The target was a helix-turn-helix transcriptional regulator from Alphaproteobacteria, possibly a single domain of it: MVPVQSKMARAGLGLQVVQVAKLAKVAHTTILRFERGEELKPRTVEAIQRAYEAAGIEFLNGDGPGVRLTR

The starting binder was a 121-residue nanobody: QVQLVESGGGLVQAGGSLRLSCTASGYVSGIYKNAWYRQAPGKERELVAAIFARGLILYADSVKGRFTISRDNTKNTVSLQMDSLKPEDTAVYYCNARSLDRRRGRILDFWGQGTQVTVSS

Modelled complex:
Amino acid sequence: MVPVQSKMARAGLGLQVVQVAKLAKVAHTTILRFERGEELKPRTVEAIQRAYEAAGIEFLNGDGPGVRLTR
Amino acid sequence: QVQLVESGGGLVQAGGSLRLSCTASGYVSGIYKNAWYRQAPGKERELVAAIFARGLILYADSVKGRFTISRDNTKNTVSLQMDSLKPEDTAVYYCNARSLDRRRGRILDFWGQGTQVTVSS
Repeated sequence: MVPVQSKMARAGLGLQVVQVAKLAKVAHTTILRFERGEELKPRTVEAIQRAYEAAGIEFLNGDGPGVRLTR
Repeated sequence: QVQLVESGGGLVQAGGSLRLSCTASGYVSGIYKNAWYRQAPGKERELVAAIFARGLILYADSVKGRFTISRDNTKNTVSLQMDSLKPEDTAVYYCNARSLDRRRGRILDFWGQGTQVTVSS
């Protein structure tokens, strides 16, 4: 998961940064730092990605990064 | 067209309980999130609870442990059980459903008209 995908996922879910942070069990500033392009520990990125996936996001990692809303 | 109808609001003493219900009329496909929001006089509307199609649940910190969101897909009903109510829970409560219209590639938000909850001290 890359920073732009986090912005896409939040928009699709209708969630604010604070709400995503609660789901991922991270500080909301951690998500802000990630979305600004700061490098995070791989396990922290994975925790955020898993929160999005549990909420119904599928990450697309082909030639262009994207997201898919699933049920 | 989908219409959401809230019920179960009213006046209750502090420490009491209410159960809100939200029923969708008509056929709705592609719902991936249901939620309850509330708005007190002079304040912005805030998320109270959300339930996602896969069962993930999110609560506002102010209601966690006191409120319970649930969904009955067979009746197209979303409920909010509100226990240990406080005067600060006084607000108009709105149900919300978010769906994906795959044919038009757009996200749709459906809102109820709201139900008043008043908690007296």

The site combined helical residues of the target (Ala11 to Leu13, Gln19, Lys22, Leu23, Glu53 to Ala55), loop residues (Gly14, Leu15, Gly56) and the end of its chain (Leu69 on a strand, then Thr70 and Arg71). The nanobody met it with all three binding loops, CDR1 to CDR3, and some framework. Numbering runs sequentially along each chain, not by an antibody scheme, and residues are the binder's unless assigned to the target.

All structures and outcomes here came from a structure prediction model, and real binding may differ. Each design was compared with the parent, meaning the best design up to that point.

## Design 1: Gly30 and Phe52

Changing Gly30 to Ser in CDR1 and Phe52 to Trp in CDR2 made predicted binding far weaker. Gly30 had only grazed the target's Arg71, while Phe52 had rested against its hydrophobic Leu13, Leu15 and Ala55. The model could not place the variant reliably. Tryptophan may have been too bulky, or serine may have restricted the loop.

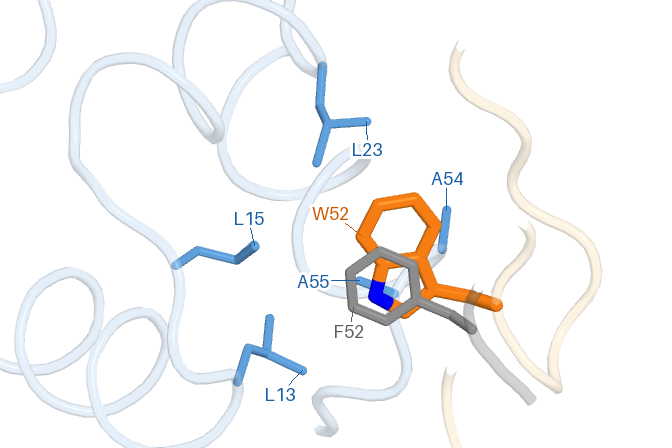
Phe52 to Trp near the target's Leu13, Leu15 and Ala55, with the old side chain gray, the new one orange and target residues blue. Each close-up shows one of several predicted models, with close polar atoms joined by dashes; the text goes by what most predictions agree on, which may be fewer bonds.

## Design 2: Phe52 and Leu100

With Phe52 changed to Leu and CDR3's Leu100 to Trp, the design scored above the parent and replaced it. The smaller Leu52 touched only the target's Ala55, and neither residue at 100 made a lasting contact. Arg54 left the target's Gly56 and Ile107 its Gly12. Arg102 moved away from the target's Arg71, perhaps easing repulsion between positive charges, but the contacts gave no clear explanation.

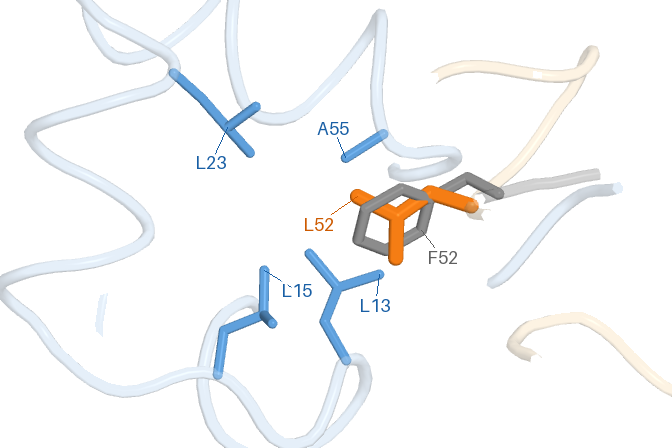
Phe52 to Leu beside the target's Leu13, Leu15, Leu23 and Ala55.

## Design 3: Leu58 and Ile107

Leu58 to Trp in CDR2, together with Ile107 to Val in CDR3, sent computed binding sharply down. Leu58 had lain against the target's Gln19, Lys22 and Leu23, and Ile107 against its Leu69. No dependable arrangement emerged for the variant. Tryptophan might have crowded the helix, or the shorter valine might have lost its hydrophobic partner.

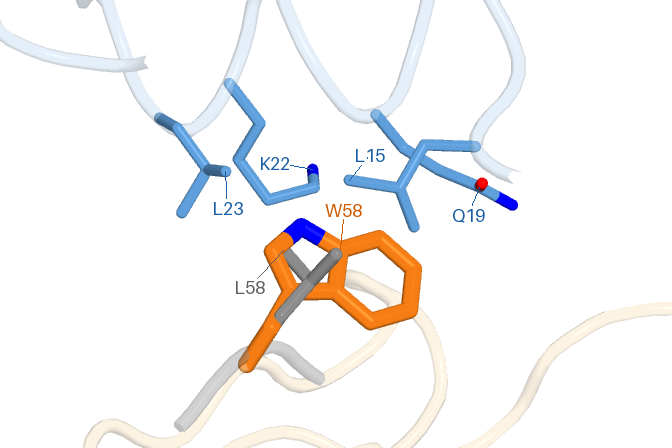
Leu58 to Trp, laid onto the parent's pose, with the target's Gln19, Lys22 and Leu23.

## Design 4: Ile31

Changing Ile31 to Phe in CDR1 strengthened predicted binding, and this became the parent. Ile31 had brushed the target's Arg71, whereas Phe31 had no consistent partner on the target. The gains lay elsewhere: framework Tyr37 hydrogen-bonded to the backbone of the target's Gly14, Arg98 did so to its Gly12, and Trp100 settled against its Arg71. Phenylalanine probably acted indirectly, by adjusting how the loops sat.

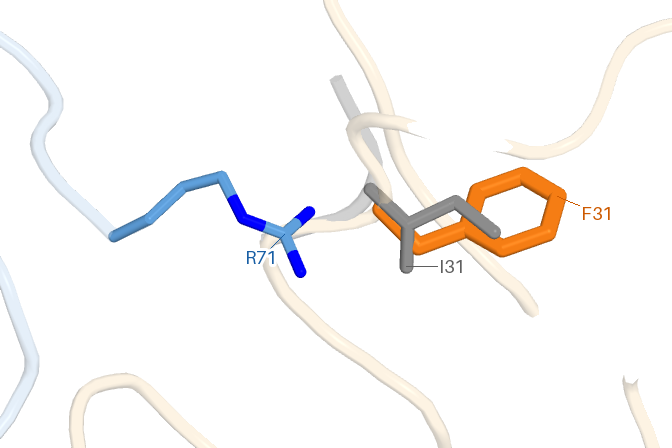
Ile31 to Phe, shown with the target's Arg71.

## Design 5: Arg98 and Trp100

Two CDR3 changes, Arg98 to Leu and Trp100 to Gln, left the design less likely to bind, by the model. Arg98 had hydrogen-bonded to the backbone of the target's Ala11 and Gly12 and leaned on its Leu13. Leucine, whose side chain cannot donate such bonds, only skimmed that stretch. Gln100 kept contact with the target's Leu69 but lost its Arg71. Either loss could have mattered.

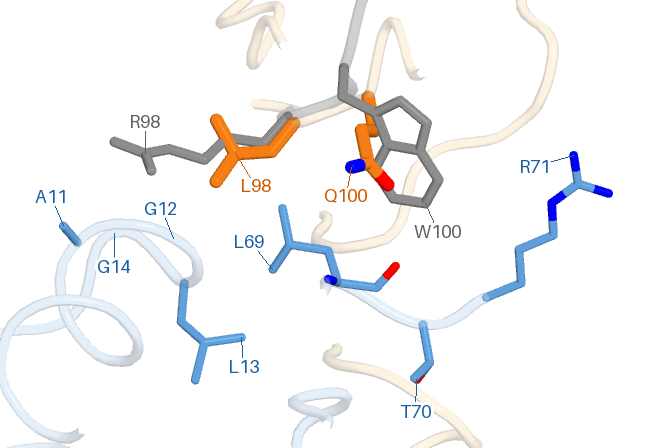
Arg98 to Leu and Trp100 to Gln, with the target's Ala11 to Gly14 and Leu69 to Arg71.

## Design 6: Gly30 and Lys33

This design changed Gly30 to Trp and Lys33 to Ala, both in CDR1, and scored far below the parent. Lys33 had hydrogen-bonded to the backbone of the target's Leu13 and Gly14. Backbone oxygens at a helix end suit a lysine's positive tip, which alanine lacks. The binder's position became uncertain, though, and the large ring replacing Gly30 near the target's Arg71 may also have contributed.

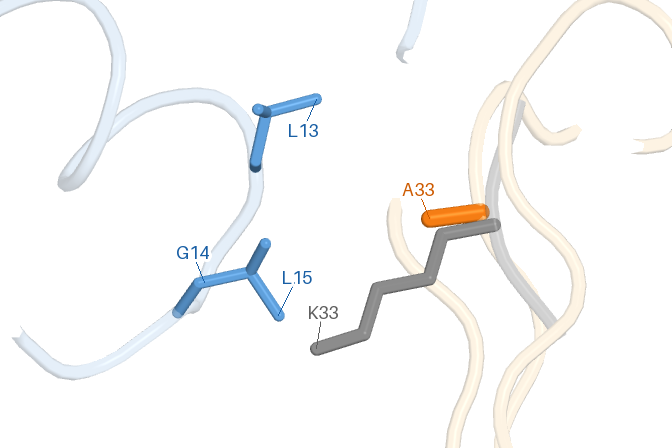
Lys33 to Ala beside the target's Leu13, Gly14 and Leu15.

## Design 7: Leu56 and Leu58

Computed binding fell steeply when CDR2's Leu56 became Ile and Leu58 became Asp. The leucines had shared the target's Leu23, with Leu56 also covering its Ala54 and Ala55. The model found no convincing placement afterwards. Despite the target's positive Lys22 nearby, aspartate may have been costly to bury against hydrocarbon, and isoleucine's different branching may have fitted poorly.

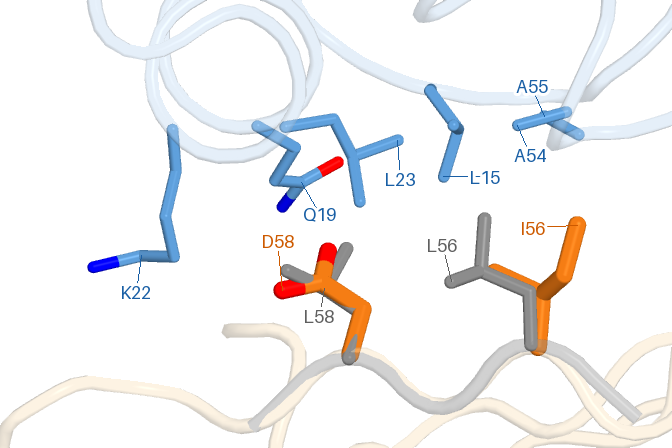
Leu56 to Ile and Leu58 to Asp, laid onto the parent's pose, with the target's Gln19, Lys22, Leu23, Ala54 and Ala55.

## Design 8: Ser99 and Arg103

Ser99 to Asp and Arg103 to Gly, both in CDR3, raised computed binding and were carried forward. Neither original residue had engaged the target consistently, nor did Gly103, but Asp99 formed a salt bridge with the target's Arg71. That pairing was the obvious candidate for the gain, although removing a positive charge from an arginine-rich loop may have helped too.

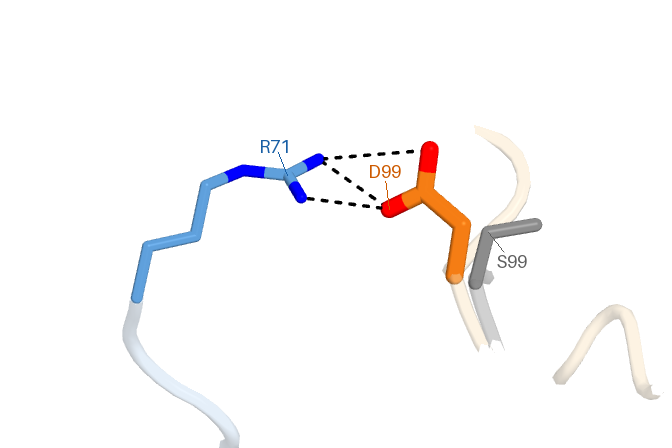
Ser99 to Asp, shown with the target's Arg71.

## Design 9: Gly30 and Leu58

After Gly30 was changed to Ser and Leu58 to Arg, the model judged binding much less likely. In the parent, the backbone of Gly30 hydrogen-bonded to the target's Arg71. The variant could not be positioned with confidence. Arginine would have brought a positive charge beside the target's Lys22 and removed a hydrophobic partner for its Leu23, while serine's share remained unknown.

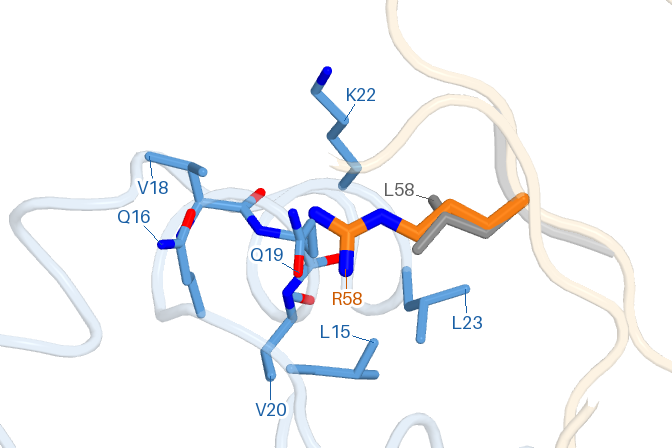
Leu58 to Arg, laid onto the parent's pose, with the target's Gln19, Lys22 and Leu23.

## Design 10: Tyr32 and Lys33

Predicted binding was much weaker with Tyr32 changed to Gln and Lys33 to Tyr. Tyr32 had hydrogen-bonded to the backbone of the target's Gly12 and rested on its Leu69, but Gln32 lay against its Arg71. Tyr33 touched the target's Leu13 without lysine's backbone bonds. Gly30 and Arg54 also lost hydrogen bonds to the target's Arg71. These polar losses apparently outweighed a new contact between Leu52 and the target's Leu15.

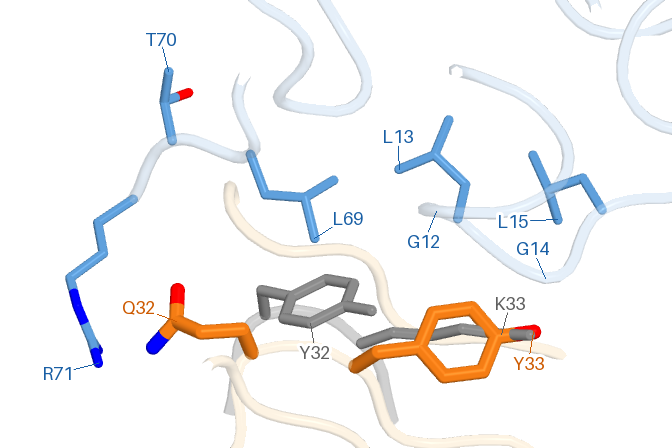
Tyr32 to Gln and Lys33 to Tyr, with the target's Gly12 to Leu15 and Leu69 to Arg71.

## Design 11: Ala53 and Leu56

In CDR2, Ala53 to Ser and Leu56 to Ala gave a design that scored below the parent. Ser53 stayed against the target's Arg71 and added a hydrogen bond to the backbone of its Thr70. Ala56 still reached the target's Ala54, but no longer its Leu23 or Ala55. Tyr37 and Arg54 lost bonds to the target's backbone at Gly14 and Arg71, respectively. Reduced hydrophobic cover was a plausible cause, though neither change was tested alone.

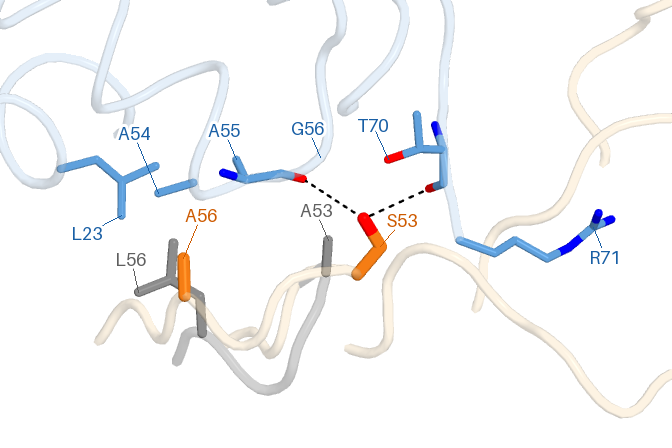
Ala53 to Ser and Leu56 to Ala, with the target's Leu23, Ala54, Ala55, Thr70 and Arg71.

## Design 12: Lys33

Changing Lys33 to Arg lowered computed binding. Arginine kept the hydrogen bonds to the backbone of the target's Leu13 and Gly14 and also pressed against that glycine, while Tyr37 lost its bond there. The broader tip may have displaced the tyrosine, suggesting that size mattered here as well as charge.

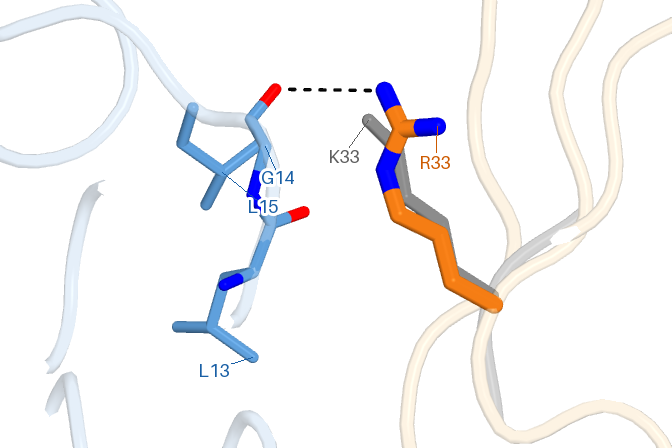
Lys33 to Arg beside the target's Leu13, Gly14 and Leu15.

## Design 13: Leu58

With Leu58 changed to Gln, the design scored far below the parent. The fit against the target's Gln19, Lys22 and Leu23 gave way to an uncertain placement. This change stood alone, and glutamine is uncharged and not much larger than leucine, so the spot probably needed leucine's hydrophobic surface and shape.

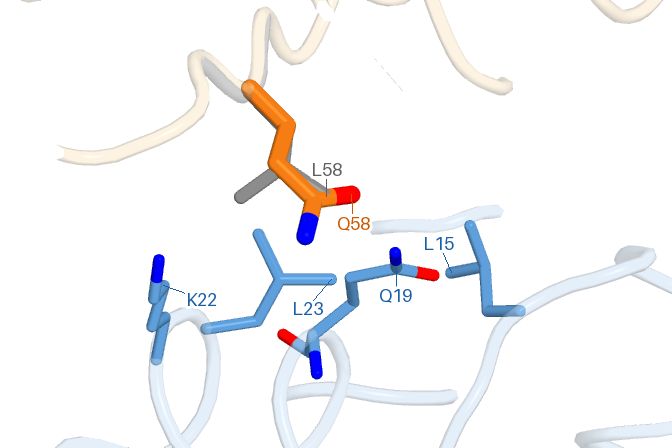
Leu58 to Gln, laid onto the parent's pose, with the target's Gln19, Lys22 and Leu23.

## Design 14: Leu58 and Trp100

Leu58 to Phe with Trp100 to Asn weakened predicted binding greatly. Phe58 kept leucine's partners, the target's Gln19, Lys22 and Leu23. Trp100 had spread across the target's Leu69, Thr70 and Arg71, whereas the small Asn100 hardly reached them, and Arg54 lost its bond to that arginine's backbone. The contacts pointed toward the missing tryptophan, but a poorer fit at 58 could not be excluded.

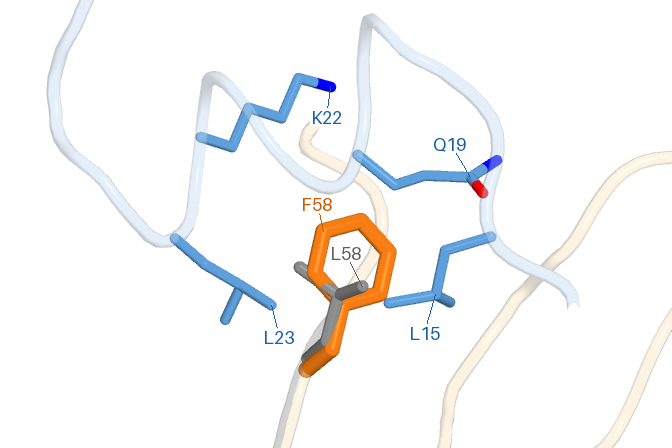
Leu58 to Phe beside the target's Gln19, Lys22 and Leu23.

## Design 15: Arg102

Changing CDR3's Arg102 to Lys left computed binding about level, and the parent was kept. Arg102 had sat near the target's equally positive Arg71, while Lys102 made no persistent contact. Any repulsion between the arginines therefore seemed minor.

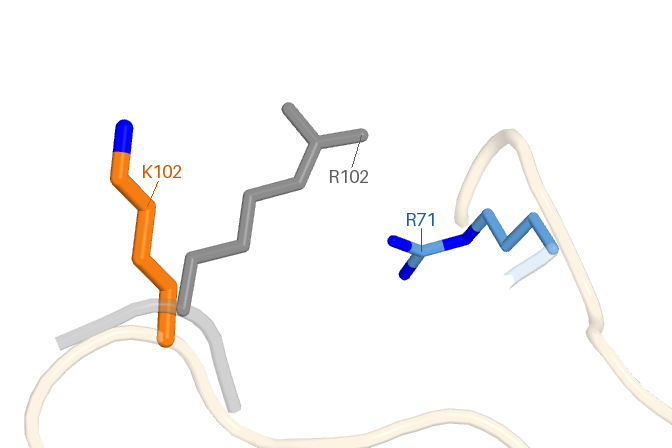
Arg102 to Lys, shown with the target's Arg71.

## Design 16: Tyr32 and Ala53

Tyr32 to Trp and Ala53 to Asn made binding less likely, by the model. Trp32 touched the target's Gly12, Leu13, Gly56 and Leu69, and traded tyrosine's backbone bond at Gly12 for one at the target's Thr70. Asn53 added contacts with the target's Ala55 and Gly56. However, Leu52 shifted from the target's Ala55 to its Leu23, Gly30 lost its bond to the target's Arg71, and Arg54 lost its bond to the backbone of the target's Glu53. The larger side chains may have pushed their neighbors out of place.

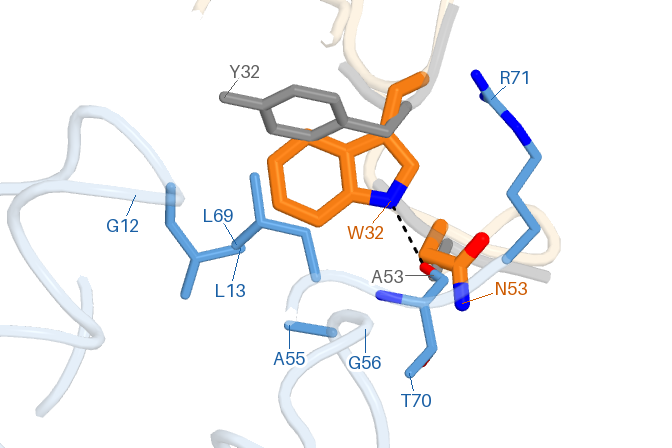
Tyr32 to Trp and Ala53 to Asn, with the target's Gly12, Leu13, Ala55, Gly56 and Leu69 to Arg71.

## What the predictions favored

Design 8 was the best overall, carrying Phe31, Leu52, Asp99, Trp100 and Gly103. It scored far above the start, with a moderately confident predicted interface.

Its sequence was: QVQLVESGGGLVQAGGSLRLSCTASGYVSGFYKNAWYRQAPGKERELVAAILARGLILYADSVKGRFTISRDNTKNTVSLQMDSLKPEDTAVYYCNARDWDRGRGRILDFWGQGTQVTVSS

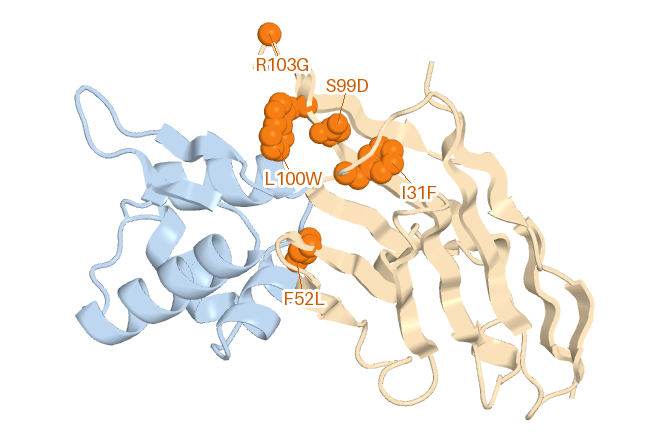
The final complex, with the target pale blue, the binder pale orange and side chains that differ from the start as orange spheres.

The predictions favored hydrogen-bond donors facing the target's backbone from Ala11 to Gly14, supplied by Tyr32, Lys33, Tyr37 and Arg98. They also favored medium-sized hydrophobic side chains, Leu52, Leu56 and Leu58, over the patch formed by the target's Leu23, Ala54 and Ala55. At its edge, framework Leu47 met the target's Gln19, and Asp61 formed a salt bridge with its Lys22.

Around the target's Arg71, the preferred design offered an acid at 99, a broad aromatic at 100, a small Ala53 and hydrogen bonds from Gly30 and Arg54. Phe31 appeared to help indirectly, and 102 accepted either arginine or lysine.

The clearest changes to avoid were a polar residue at 58 and even the conservative arginine at 33. Every replacement of Leu58 or Gly30 came with far weaker predicted binding, though Gly30 was never changed alone. Shrinking 56 or 100 was also disfavored in paired changes, as was added bulk that gained contacts at the expense of existing hydrogen bonds.